The target is an Immunity 51 family protein from Paenibacillaceae, or possibly one domain of it.

Target sequence: MSDWLDERLEQGLIVSENGGLRFTDEAAAEVIAQLQSEAAADGRGGDDSAPEEALAPFKLIVHDNGASVILNVGEYKEALFRSREDEGFEGSGYDWASLAAVFLKERMPELSGVVKLDPEGSMFCAYADDREAIVRFARAFKAACEDDALIQDLFSRAELD

Starting binder, a 63-residue minibinder with two helices joined by a loop: NKFTEKKKISEFKDIVEQLIKEYEKKAEKIRKRSKSPNAEQIIKALLPELLEKIEQAQRKIFN

Modelled complex:
């Protein structure tokens, strides 16, 4: 459970009701006011978010002890995974990890012991203690995904599980 | 008109509750299946995406 959600539950802005979560009318108004205030503050752009934009739809997350790159699956390159749908590929985070494993082995073998894969069904995830390694991986893997011929070739060797 | 505003606030609230529910389900899947030490940091890093979706819903409903 995220700290953000727990705080709103403690404040009574979000209530647990009938097996779900629900905003109060007052909480909705406060969320609107907060979002309008944050949008005005966000107009100051100019931090290092540009590398994150170049990686879209992959997102880079910097940790105290490394970094992760994630992808919410289901849209990006869905047609690629559908080309082997009869074999059982669904485009899940596990299928994305299978593709990334082929990419690491064949195109960036020096990172195979450094970059680790930690997917779940709705999310691809790769992480490393070495931030530079994960940034290099993320940029190269995104570029490979944008090269239709390359990514189709790599995917032809991906294994289920 | 206050009746129209009340309906828009109710609609926004329903959408936000759905978005929070989806976020919480994703967070729980990450906690349950993640093998890395970074699960909670990844979950927290997804919170700006939730807030952005809430903002987009707000703009759509209230213009």
């Amino acid at each position: 459970m995220s700290d953000w959600l727990d705080e709103r539950l403690e404040q009574g802005l979000i209530v647990s009701e009938n097996g779900g979560l629900r905003f109060t009318d007052e909480a909705a108004a406060e969320v609107i006011a907060q979002l309008q205030s944050e949008a005005a503050a966000d107009g100051r752009g100019g931090d290092d978010s540009a590398p994150e934009e170049a990686l879209a739809p992959f997102k880079l997350i910097v940790h105290d002890n490394g970094a992760s790159v994630i992808l919410n699956v289901g849209e990006y390159k869905e047609a690629l995974f559908r080309s082997r749908e009869d074999e059982g590929f669904e485009g899940s985070g596990y299928d994305w990890a299978s593709l990334a494993a082929v990419f690491l082995k064949e195109r960036m073998p020096e990172l195979s012991g450094v970059v680790k894969l930690d997917p779940e069904g709705s999310m691809f995830c790769a992480y490393a203690d070495d931030r530079e390694a994960i940034v290099r991986f993320a940029r190269a893997f995104k570029a490979a995904c944008e090269d239709d011929a390359l990514i189709q070739d790599l995917f032809s060797r991906a294994e289920l599980d | 008109n206050k009746f129209t505003e009340k309906k828009k606030i109710s609609e926004f609230k329903d959408i936000v509750e759905q978005l929070i529910k989806e976020y919480e389900k994703k967070a729980e899947k990450i906690r349950k299946r993640s093998k890395s030490p970074n699960a909670e940091q990844i979950i927290k890093a997804l919170l700006p995406e939730l807030l952005e979706k809430i903002e987009q819903a707000q703009r759509k409903i209230f213009n």

The site lies across the target's strands, which supply K59, I61, V62, H63, S68, I70, N72, M123, C125 and Y127. Its loops add M1, P57, N65, D118, E120 and S122. Every structure and binding effect described here is computed, not measured. The starting binder, which has no reliable pose on the target, is the current lead until a design improves on it.

The first design makes two replacements, E24L in helix 1 and N38L in the loop, and is predicted to bind worse. Both trade a polar side chain for a hydrophobic one, but without a trustworthy pose, contacts cannot explain the result.

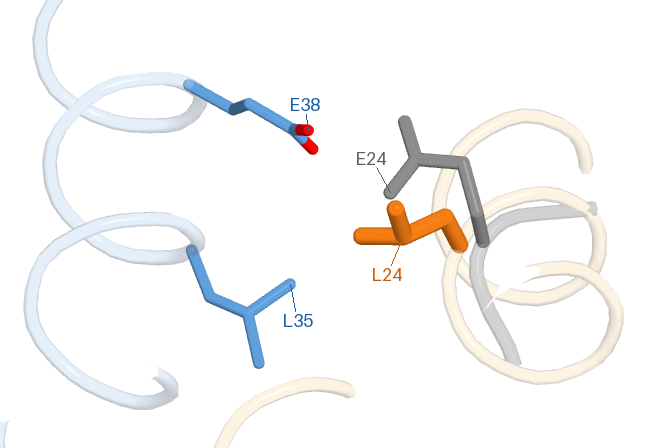
Binder replacement E24L near target L35 and E38, with the old binder laid onto the new pose; old side chains are gray, new ones orange and target residues blue. Here and below, any dashes link polar atoms that lie close in one sampled model; only those that persist from model to model count as bonds in the text.

With K13R in helix 1 and E49R and L51I in helix 2, the binder is predicted to bind more weakly than the start. E49R reverses a charge and the other two are conservative. The placement remains uncertain.

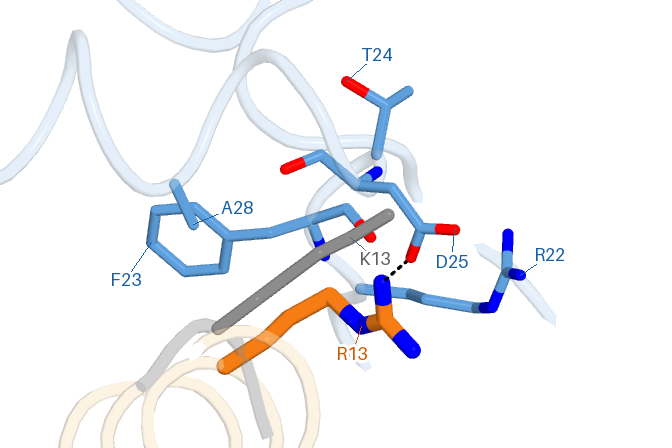
Binder replacement K13R with target R22, F23, T24, D25 and A28.

Next come Y23F in helix 1 and Q41K in helix 2, giving a design predicted to bind worse. It loses a hydroxyl and gains a positive charge, but has no dependable contacts to interpret.

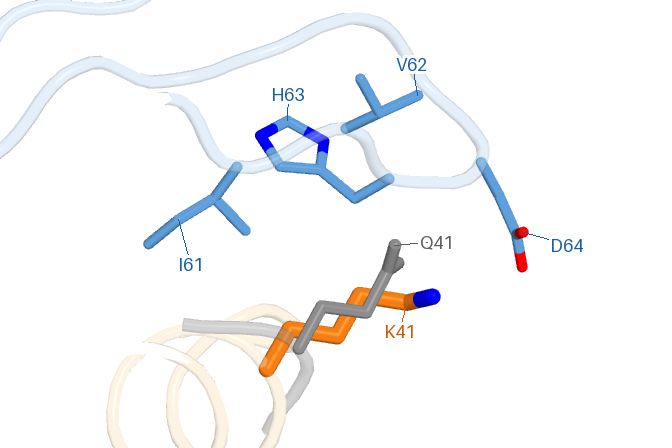
Binder replacement Q41K beside target I61, V62, H63 and D64.

A45P and E55A, both in helix 2, also leave the binder predicted to bind more weakly. Proline lacks the backbone NH that a helix needs, so it is a plausible culprit, though it is not tested alone and the pose is unresolved.

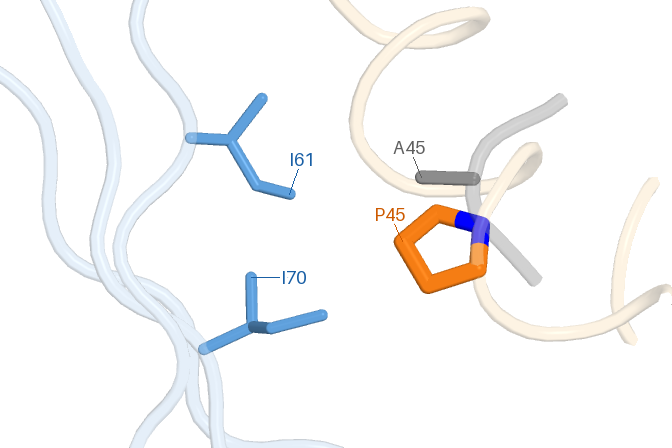
Binder replacement A45P with target I61 and I70.

Y23H and I42H put a histidine in each helix, and predicted binding is about the same. No reliable pose emerges, so this says little about what either position tolerates in a docked binder.

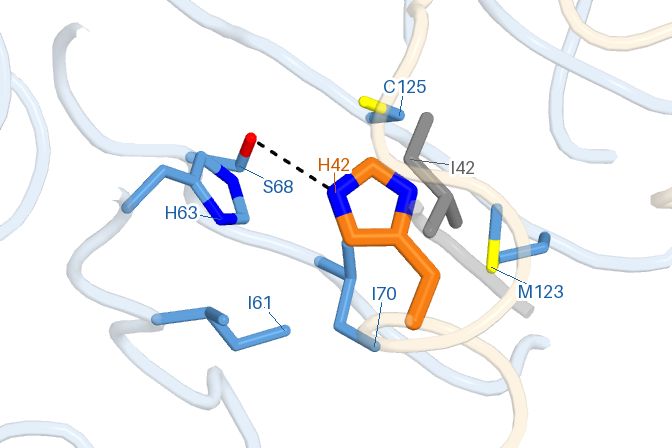
Binder replacement I42H among target I61, H63, S68, I70, M123 and C125.

A design combining R31Y in helix 1 with S36V and N38T in the loop is predicted to bind worse. Two β-branched residues could restrict the loop's shape, but there is no firm pose to check this against.

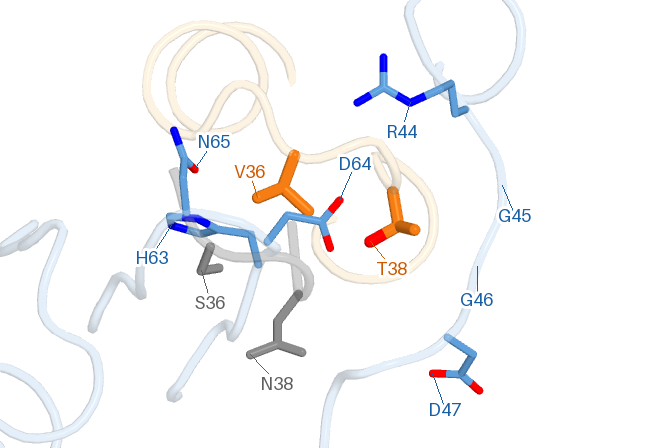
Binder replacements N38T and S36V near target R44 to D47 and H63 to N65, with the old binder laid onto the new pose.

E11A and R31K in helix 1, together with Q41E in helix 2, leave predicted binding essentially unchanged. Moving these charges around does not settle the binder's placement, and the start remains the current lead.

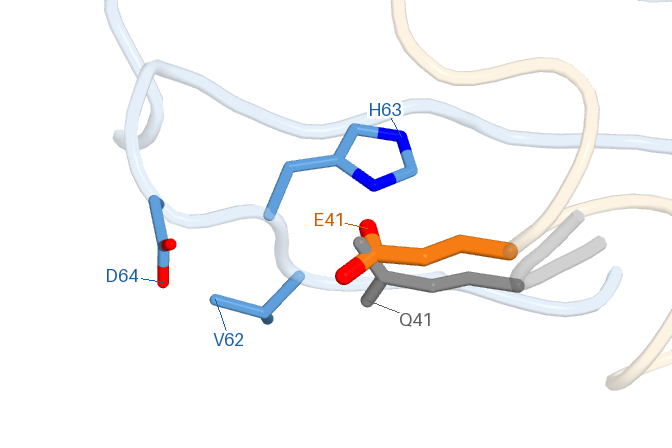
Binder replacement Q41E beside target V62, H63 and D64.

With the single replacement K29R in helix 1, the binder is predicted to bind better. Where the lysine version has no reliable pose, R29 forms a salt bridge with target E120 and a hydrogen bond to target S122. Both side chains are positive, so the likely difference is arginine's guanidinium group, which can donate hydrogen bonds to several partners at once. This design becomes the current lead.

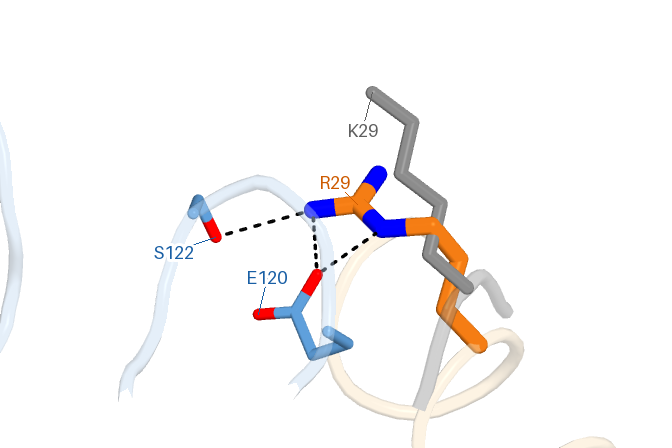
Binder replacement K29R with target E120 and S122.

Adding L46Q, E49Y and E55R, all in helix 2, gives a design predicted to bind far more tightly. Before, L46 rests against target M123 and E49 hydrogen-bonds to target N72. Now Q46 supplies the bond to N72, freeing position 49 to lay a tyrosine against target K59 and N72. An aromatic ring is a good partner for lysine's long carbon chain.

R55 only grazes target L35 and A39, much as E55 grazes L35. Elsewhere, binder I20 and I42 gain packing against target F23 and I70 respectively, while binder N38 loses a hydrogen bond to target H63. The gain cannot be assigned to one replacement, and all three carry forward in the current lead.

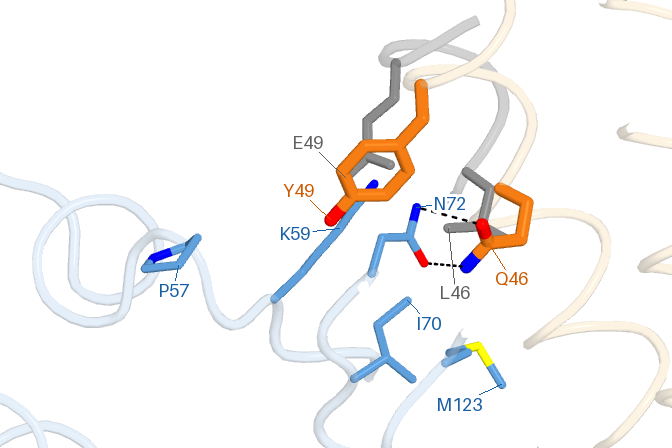
Binder replacements E49Y and L46Q with target P57, K59, I70, N72 and M123.

Y49I, made alone, is predicted to bind much worse. The tyrosine's packing against target K59 and N72 gives way to a complex with no reliable pose. Hydrophobicity is evidently not enough here: a short, branched isoleucine probably cannot stand in for a flat ring.

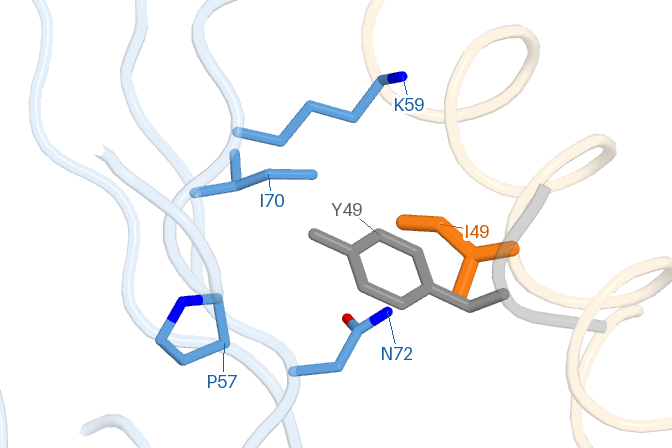
Binder replacement Y49I with target P57, K59, I70 and N72.

For Q41M in helix 2, the prediction is much weaker binding. Q41 both touches target H63 and hydrogen-bonds to it. Methionine keeps the touch and reaches target I61, but loses the bond. Binder E17, I42 and L47 also lose their packing against target F23, I70 and S2 respectively. The amide's bond may therefore help seat the whole binder.

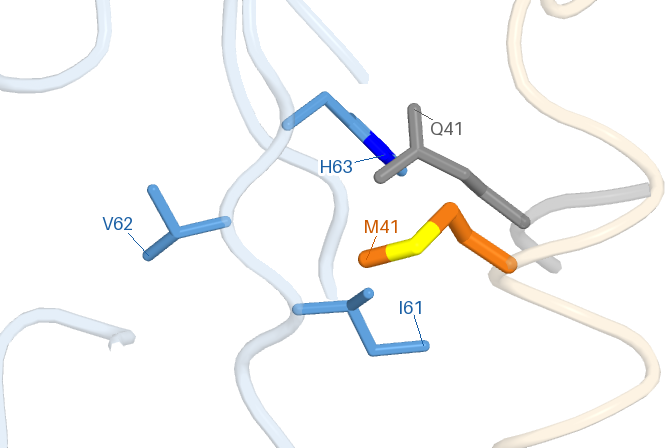
Binder replacement Q41M beside target I61, V62 and H63.

K13D in helix 1, with S36G and P37I in the loop, yields a design predicted to bind far worse. In the current lead, K13 lies against target F23, T24 and A28 and hydrogen-bonds to the F23 backbone, despite the like charge of target R22 nearby. S36 and P37 rest on target Y127, and the S36 backbone bonds to target D118. The variant has no dependable pose. Aspartate cannot copy lysine's reach, and adding glycine while removing proline probably loosens the loop; either could be responsible.

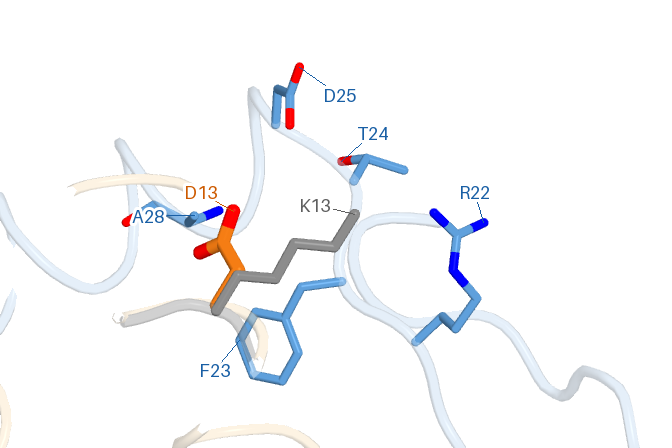
Binder replacement K13D near target R22 to D25 and A28, with the variant laid onto the earlier design's pose.

The pair K21S in helix 1 and N38H in the loop is predicted to bind more tightly. Position 21 has no lasting target contact either way. N38 touches target H63, whereas H38 packs against both H63 and Y127, suggesting that a ring suits this aromatic patch. That is the more visible explanation, although the replacements are not separated. The gain comes despite binder K13, E17 and I20 losing packing against target T24, F23 and L5 respectively. Both replacements join the current lead.

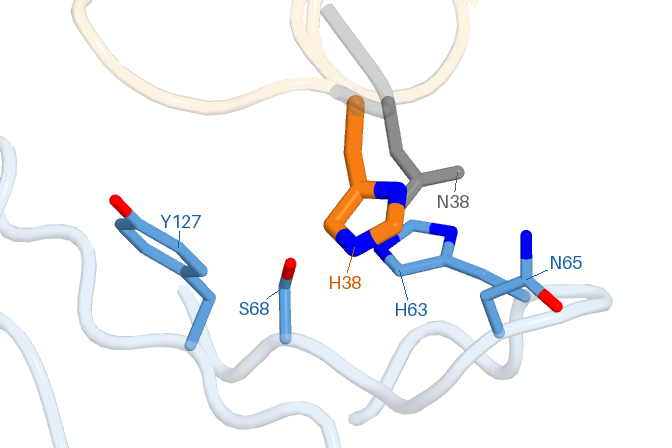
Binder replacement N38H with target H63, N65, S68 and Y127.

With E17Q in helix 1 and Y49E and F62L in helix 2, the design is predicted to bind worse. Q17 only brushes target L5, and position 62 stays clear of the target. E49 makes a salt bridge with target K59 and both hydrogen-bonds to and packs against N72, while binder K13 gains contacts with target L9 and E10. These look attractive, but charged groups pay a price for leaving water, and the salt bridge may not repay the loss of the ring. The other replacements could also contribute.

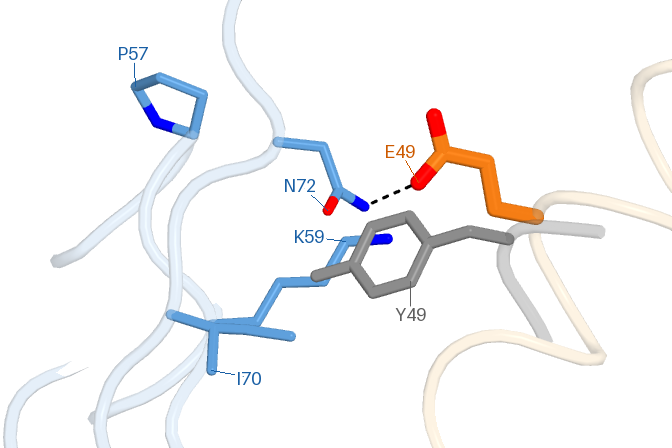
Binder replacement Y49E with target P57, K59, I70 and N72.

K26L in helix 1, S36L in the loop and L47K in helix 2 together are predicted to bind far more weakly. K26 hydrogen-bonds to target N72 and S122 and lies along E120 and M123; leucine retains only the E120 contact. L36 loses serine's contact with target Y127. The pose shifts, binder S34 and K35 lose their bonds to target D118, and H38 leaves Y127.

Position 47, previously free, now touches target S2 and forms a salt bridge with D6, and binder R33 forms another with target D118. These apparently cannot offset the disrupted network, though the blame cannot be divided among the replacements.

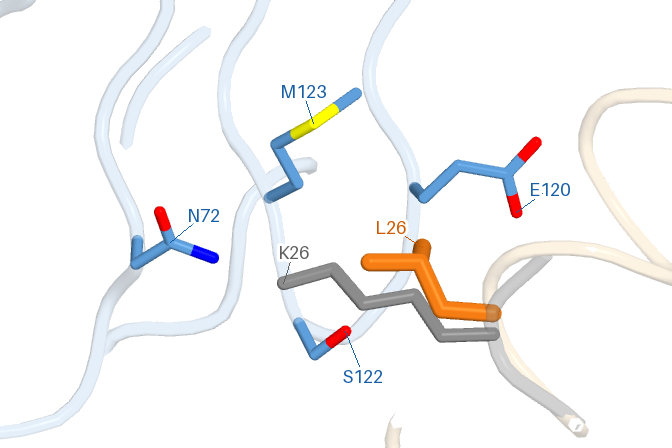
Binder replacement K26L with target N72, E120, S122 and M123.

I42L in helix 2 is predicted to bind worse. Isoleucine packs against target I70 and M123, while leucine keeps M123 but exchanges I70 for C125. A backbone bond from binder S36 to target D118 and packing of binder R55 against target L35 do not compensate. Since the two side chains are isomers, shape is the likely cause.

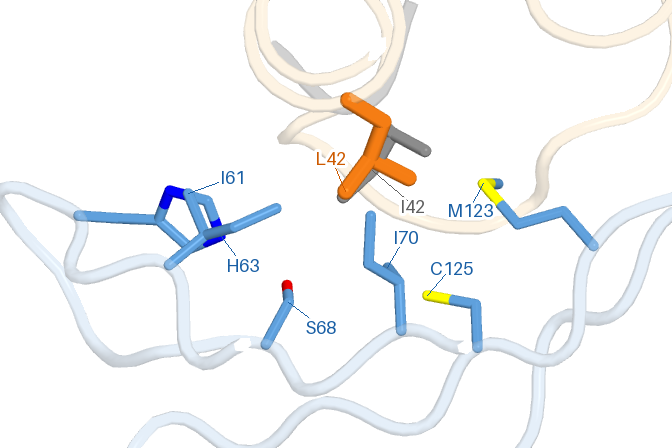
Binder replacement I42L among target I61, H63, S68, I70, M123 and C125.

Y49S gives a binder predicted to bind more weakly. Serine scarcely reaches target K59 and N72, which tyrosine covers, and new packing by binder I30, R55 and Q58 does not make up for it. This again points to the ring's value, though the contacts do not explain why isoleucine costs more than serine.

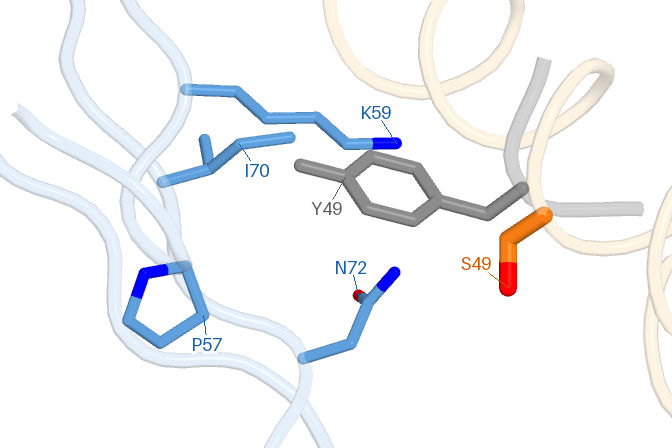
Binder replacement Y49S with target P57, K59, I70 and N72.

The best design overall carries K21S, K29R, N38H, L46Q, E49Y and E55R. It has a confidently modelled interface and is predicted to bind far better than the start.

Final sequence: NKFTEKKKISEFKDIVEQLISEYEKKAERIRKRSKSPHAEQIIKAQLPYLLEKIRQAQRKIFN

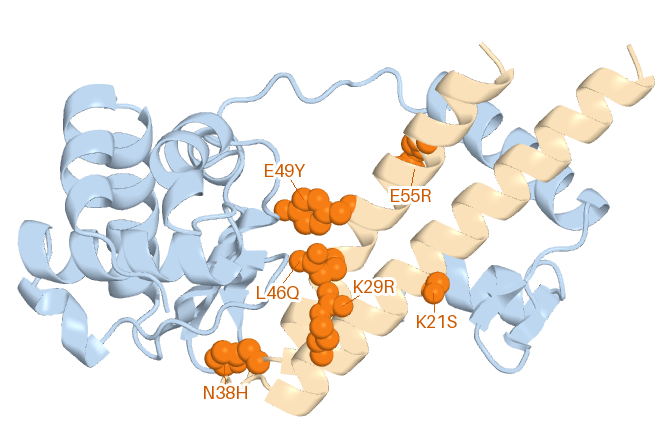
The final complex, with the target pale blue, the binder pale orange and side chains that differ from the start as orange spheres.

On helix 1, the predictions favor long, positive hydrogen-bond donors: R29 for target E120, and K26 for target N72 and S122, with binder I30 against M123. In the loop, they favor keeping S34 and the K35 backbone bonded to target D118, and S36, P37 and H38 against target Y127, with H38 also meeting H63.

On helix 2, they favor amides at 41 and 46 for target H63 and N72, isoleucine at 42 for I70 and M123, and tyrosine at 49 for K59 and N72, with the small A45 resting on target I61. They argue against replacing hydrogen-bonding side chains at 26 or 41 with hydrophobic ones, disturbing loop positions 36 and 37, changing the branching at 42, or giving up the ring at 49, even for a salt bridge.